Engineer: How does a small helical binder grip a surface that mixes exposed backbone groups, charges and hydrophobic patches? Polar groups that lose their water need new partners, while nonpolar ones need close cover. The target is the medium/long-chain acyl-CoA thioesterase YigI from Bacteroidota.

Target sequence: MLDPQISERINASFGRQKLMQFYGATIEHIGKGTITISVPPTDFLLRTSGIFHGGVIAAMADTAGGYAATTLSPEDISFLTIEFKINFLRQAKGEKLIAKATVLKGGATITVVQTDLFTLNNHQETQVATSLITLIKASR

Starting minibinder: SSDEEEMRRLIDRIVEQARKNGDAEKGRSLAYQLSGQLENARGMGSRVLLRAHIAAARKALAELQ

In silico complex, binder last:
């Protein structure tokens, strides 16, 4: 069960992140080693075809990955992405873009997170991307 | 502005609806994120961005019901 102080810290930090504010992003769920975030299909996040831009998908994956790692830290420690790979599996068209991040391994130095991305249509999720993110703890 | 008031009203309604649903924590989370979106749009002076956020907040409220 996630410490309420960690949850509060993450909610406050996410709410102050300007890129996520601009995207209109919100948190759907926070748990130990996991976070789900989402964005609405606002016009400037979409290609002309109505598909979410690949860069938006990647930014959501990376941001979710960092916060998932943060759920495992009792202290206010920053995580920095050092390697990031994403595979785009389907065209991302839908009523919402959802990033679901799960920590695969939380080591003393290296944390590995998988973030899967989905679009929502008529209460059904379709996976549109998968990513693997390697992070390190930042020095103070 | 009337759009700023509408967004604040939507945020209040979302928090109230989440509490009614038994999920006060979700309400607090949304309050953080939506307030941040309001402040960001205000800081940029963008009525278009604020209206986009209002539309999204209306959908979020509908989903809670």
């Amino acid at each position: 069960m996630l410490d309420p102080q960690i949850s509060e810290r993450i909610n406050a930090s996410f709410g102050r992140q300007k890129l996520m504010q601009f995207y209109g992003a919100t948190i759907e769920h926070i748990g130990k080693g996991t976070i789900t975030i989402s964005v609405p299909p606002t016009d400037f996040l979409l290609r002309t075809s109505g598909i979410f831009h690949g860069g938006v998908i990647a930014a959501m994956a990376d941001t979710a990955g960092g916060y998932a790692a943060t759920t495992l830290s009792p202290e206010d420690i920053s995580f920095l992405t050092i390697e990031f790979k994403i595979n785009f599996l389907r065209q991302a068209k839908g009523e919402k873009l959802i990033a679901k991040a799960t920590v695969l391994k939380g080591g003393a130095t290296i944390t590995v997170v998988q973030t899967d991305l989905f679009t929502l249509n008529n209460h059904q999720e379709t996976q549109v991307a998968t990513s693997l993110i390697t992070l390190i703890k930042a020095s103070r | 502005s009337s759009d700023e008031e509408e967004m604040r009203r939507l945020i209040d309604r979302i928090v109230e609806q989440a509490r009614k649903n038994g999920d006060a924590e979700k309400g607090r989370s949304l309050a953080y994120q939506l307030s941040g979106q309001l402040e960001n749009a205000r800081g940029m002076g963008s009525r278009v961005l604020l209206r986009a956020h209002i539309a999204a907040a209306r959908k979020a409220l509908a989903e809670l019901q």

Analyst: All structures and outcomes here are model predictions, untested by experiment. Binder helices 2 and 3 face the target. Each trial mutates the working design, the best binder so far, and is compared with it.

Engineer: In helix 2, binder Q33 hydrogen-bonds to the backbone of target N11 and lies against F14, T26 and I27. What does Q33→I do?

Analyst: It is predicted to be strongly deleterious, with no reliable placement of the binder. Isoleucine's side chain cannot hydrogen-bond, which may leave that backbone unsatisfied.

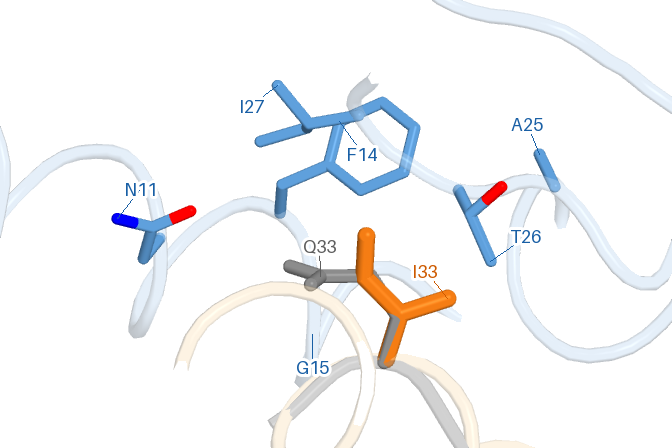
Q33→I near target N11, F14, T26 and I27, with the old side chain gray, the new one orange and target residues blue. Dashes in these pictures mark polar contacts in a single prediction; the text counts only contacts that most of the models share.

Engineer: And Y32→R with N40→F, on the same helix? Y32 hydrogen-bonds to target E8 and covers E8, N11 and A12; N40 touches target Q21.

Analyst: The pair is far inferior by the score, and its docking is uncertain. Losing the tyrosine ring could be responsible, but neither mutation is isolated.

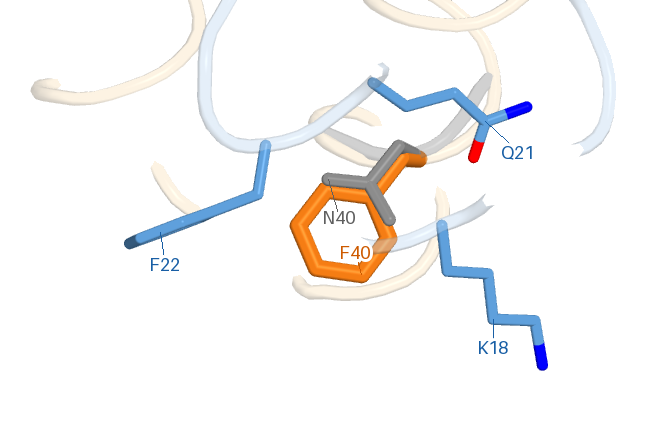
N40→F beside target K18, Q21 and F22, overlaid on the earlier pose.

Engineer: Binder L30, also in helix 2, rests on target T26, as Q33 does. What about L30→F with Q33→K?

Analyst: The prediction is strongly deleterious, without a dependable complex. Lysine may be a poor substitute for the amide, though the larger ring could also interfere.

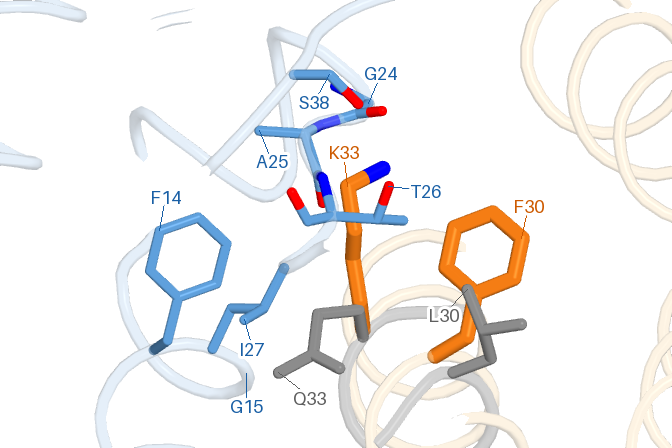
L30→F and Q33→K near target F14, T26 and I27, overlaid on the earlier pose.

Engineer: In helix 3, H53 hydrogen-bonds to the backbone of target Q21. How does H53→L fare?

Analyst: By the score it is far inferior, and no clear binding mode emerges. Leucine cannot supply that bond, suggesting that this position needs a polar group.

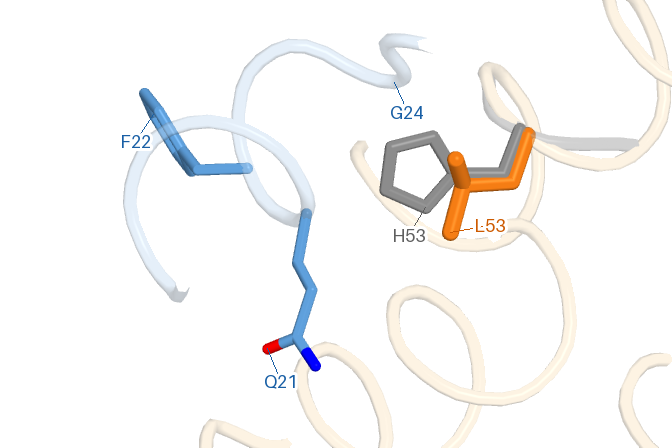
H53→L near target Q21, F22 and G24, overlaid on the earlier pose.

Engineer: Suppose Q33→R comes with E63→S. Q33 bonds to the target backbone, and E63 in helix 3 forms a salt bridge with target K96.

Analyst: That is predicted to be highly deleterious, leaving the interface unresolved. Arginine may be too long for the glutamine's place, and serine cannot keep the bridge; their shares are unknown.

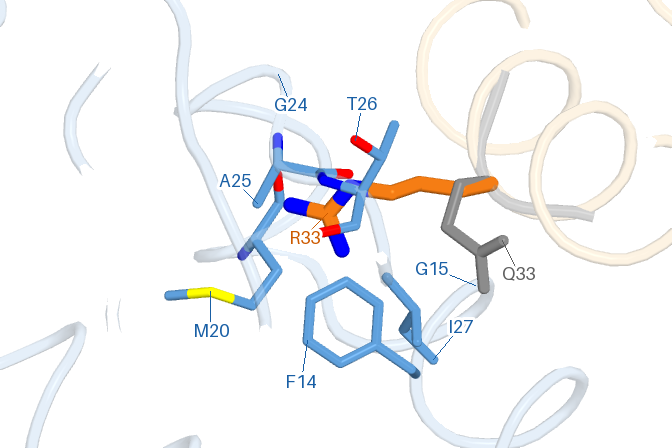
Q33→R near target F14, G15 and T26, overlaid on the earlier pose.

Engineer: L34 in helix 2 only grazes target T26, and A52 in helix 3 just reaches target T42. What follows from L34→N with A52→L?

Analyst: A far inferior design by the score, with no trustworthy placement. Such faint contacts don't explain it; the binder's own packing may suffer.

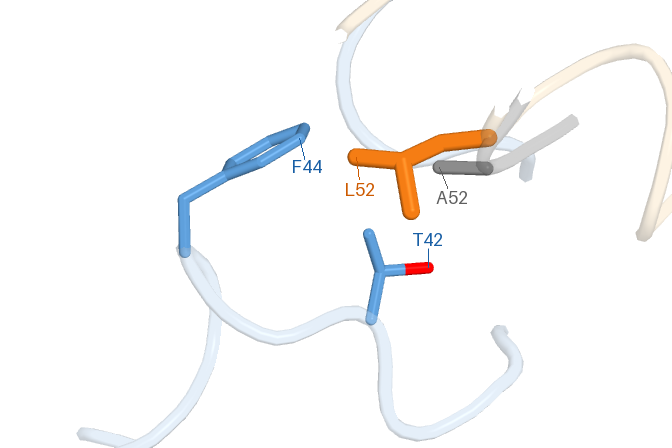
A52→L beside target T42 and F44.

Engineer: What about N40→I alone, where the asparagine touches target Q21?

Analyst: It is predicted to be strongly deleterious, and the docking is unreliable. Isoleucine branches right beside the backbone, which may fit this helical position poorly.

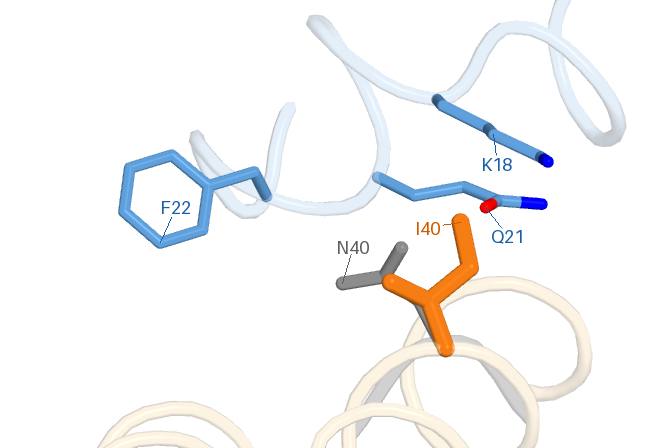
N40→I near target K18, Q21 and F22, overlaid on the earlier pose.

Engineer: Consider Y32→E with Q37→M in helix 2. Y32 bonds to target E8, while Q37 contacts target Q21 and G24 and hydrogen-bonds to the backbone of G24 and A25.

Analyst: This variant is far inferior by the score and yields no convincing complex. Glutamate could repel target E8, and methionine gives up the amide's bonds. Either might be enough.

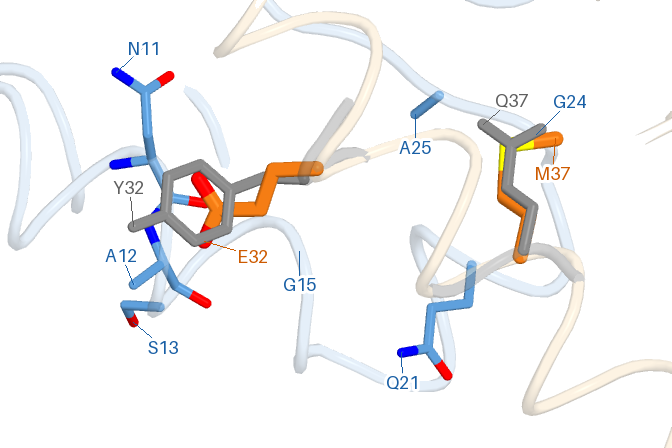
Y32→E and Q37→M near target N11, A12, G24 and A25, overlaid on the earlier pose.

Engineer: G43 in helix 2 has no consistent target contact, and A56 in helix 3 sits against target P40. How do G43→E and A56→N fare?

Analyst: Together they are far superior by the score, and both enter the working design. Binder E43 forms a salt bridge with target K18, while N56 keeps target P40 and hydrogen-bonds to T42. Binder Q33 gains a bond to target G15's backbone, although E63 loses its bridge to target K96. The added polar pairings probably outweigh that loss, but neither mutation can be credited alone.

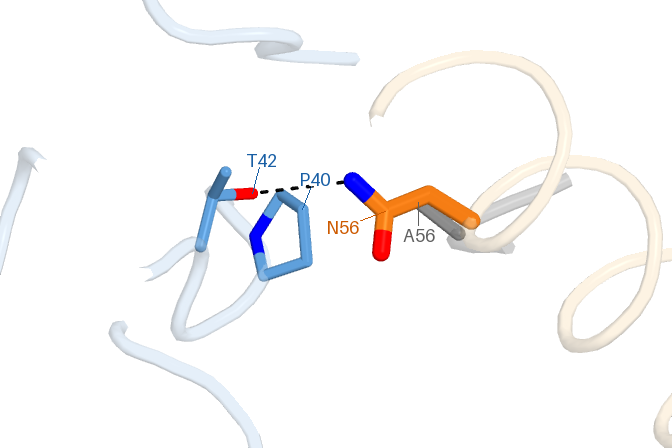
A56→N beside target P40 and T42.

Engineer: Now Q33→R with Q37→M? These glutamines bond to the target backbone, the first at N11 and G15, the second at G24 and A25.

Analyst: The combination is predicted to be strongly deleterious, with no settled binding geometry. Removing both amides plausibly dismantles the backbone recognition.

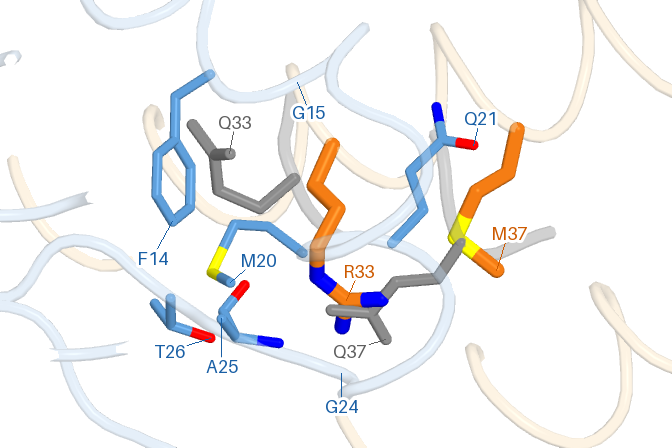
Q33→R and Q37→M near target G15, Q21, G24 and A25.

Engineer: Binder N40 still touches target Q21. What does N40→R do?

Analyst: It is predicted to be roughly neutral, so the working design stays. R40 lies along target K18, Q21 and F22 and hydrogen-bonds to Q21. However, it puts positive charge near K18, and binder E43 loses its salt bridge. Gains and costs seem to cancel.

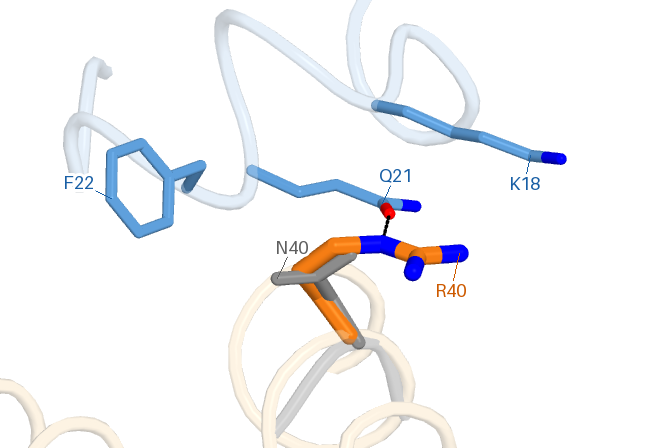
N40→R beside target K18, Q21 and F22.

Engineer: And Q33→I with L49→F? Q33 holds the target backbone at N11 and G15, and L49 in helix 3 nestles against target F22 and F44.

Analyst: By the score, the result is far inferior, and its placement is doubtful. Q33→I was already deleterious alone, so this says little about phenylalanine.

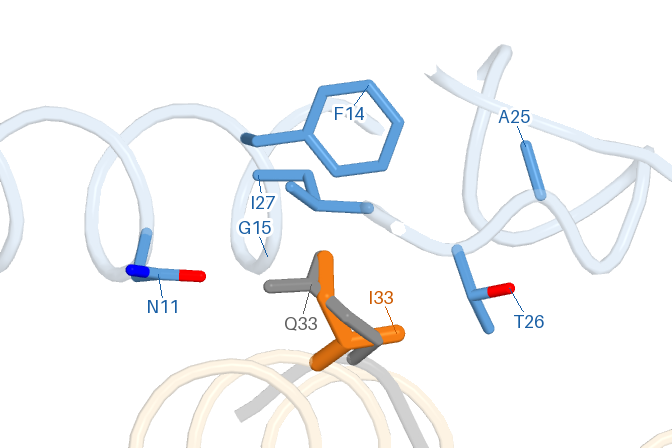
Q33→I near target N11, F14, G15 and I27.

Engineer: What if the asparagine beside target Q21 changes through N40→L?

Analyst: That is predicted to be beneficial and joins the working design. L40 contacts target K18, Q21 and F22. Binder E63 regains its bridge to target K96, while binder M44 leaves target F22. Leucine probably offers arginine's coverage without its charge. It also suits a helix better than isoleucine, though that trial used an earlier working design.

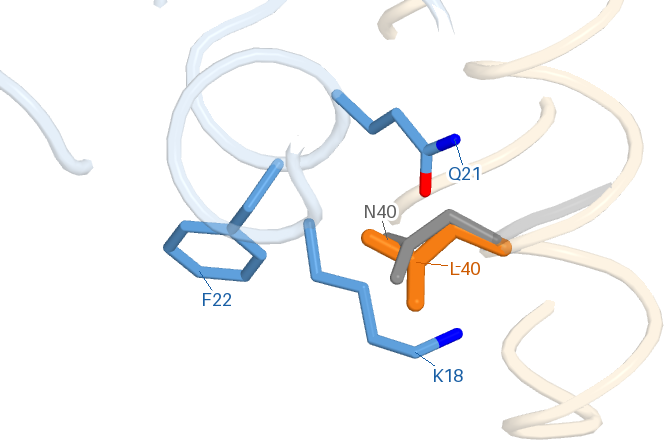
N40→L beside target K18, Q21 and F22.

Engineer: A60 in helix 3 makes no lasting target contact. What about A60→I?

Analyst: It is superior by the score and is carried forward. I60 only brushes target T26, while binder N56 loses its bond to target T42 and binder E63 its bridge to target K96. These contacts don't account for the gain.

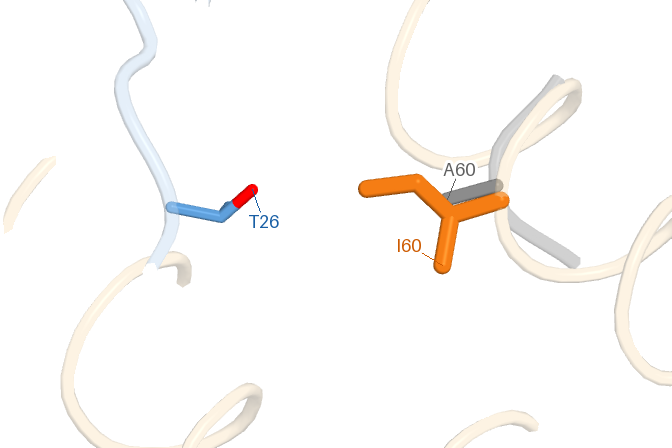
A60→I beside target T26.

Engineer: Take Y32→R with G36→Q in helix 2. Y32 covers target E8, N11 and A12, and G36 lightly meets target G15 and Q21.

Analyst: The pair is predicted to be strongly deleterious. R32 forms a salt bridge with target E8 and still touches N11 and A12, while Q36 presses against target G15 and Q21. Binder Q33 and Q37 gain bonds to target Q21, and binder M44 returns to target F22. But Q33 loses target I27 and a bond to N11, and Q37 loses its bond to target G24's backbone. Added bulk may displace both glutamines, although the two mutations cannot be separated.

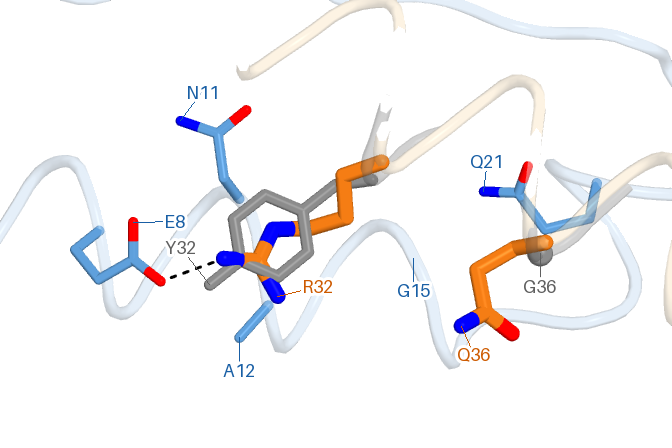
Y32→R and G36→Q near target E8, N11, A12, G15 and Q21.

Engineer: Binder N56 now simply rests on target P40. How does N56→M fare?

Analyst: It is far inferior by the score, with no credible docking. Since alanine and asparagine are both accommodated, methionine may be too long.

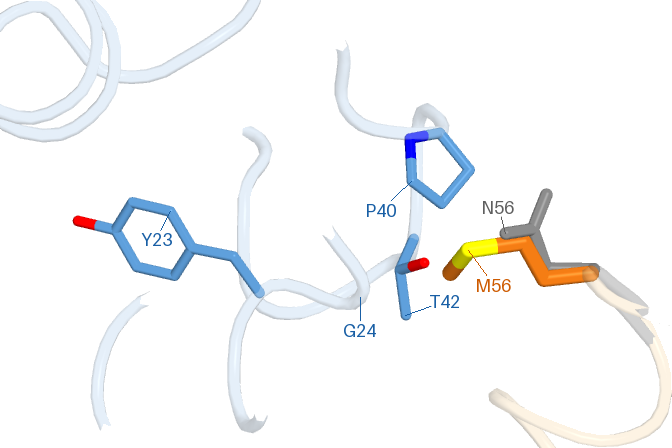
N56→M near target Y23, G24, P40 and T42, overlaid on the earlier pose.

Engineer: Which design is best overall?

Analyst: The one carrying N40→L, G43→E, A56→N and A60→I. It is far superior to the start by the score, and its interface is confidently predicted.

Final sequence: SSDEEEMRRLIDRIVEQARKNGDAEKGRSLAYQLSGQLELAREMGSRVLLRAHIANARKILAELQ

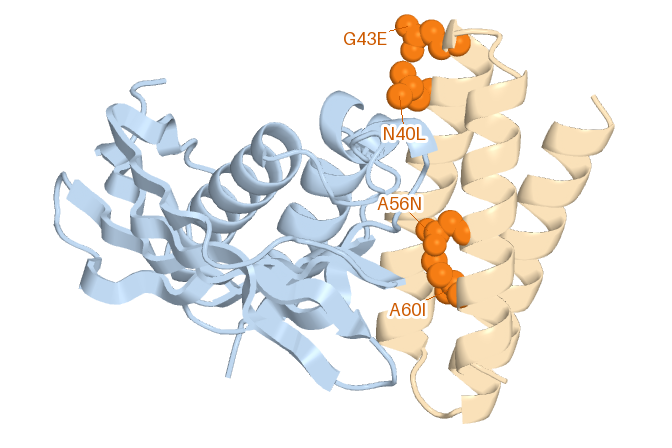
The final complex, with the target pale blue, the binder pale orange and side chains that differ from the start as orange spheres.

Engineer: So what does this target want from a binder?

Analyst: The predictions favor polar side chains that pair with its exposed backbone: binder Q33 and H53, and probably Q37, which changed only in pairs. Around them, binder Y32 covers the target helix at E8, N11 and A12, and L49 meets target F22 and F44, though neither was varied alone.

They also favor leucine at binder position 40, an acid at 43 facing target K18, a compact residue at 56 and isoleucine at 60, with the gain from 43 and 56 seen only jointly. They argue against nonpolar replacements for the backbone partners, isoleucine at 40, a long side chain at 56 and possibly bulk at 36. Extra contacts appear to help little when they disturb the polar pairings already in place.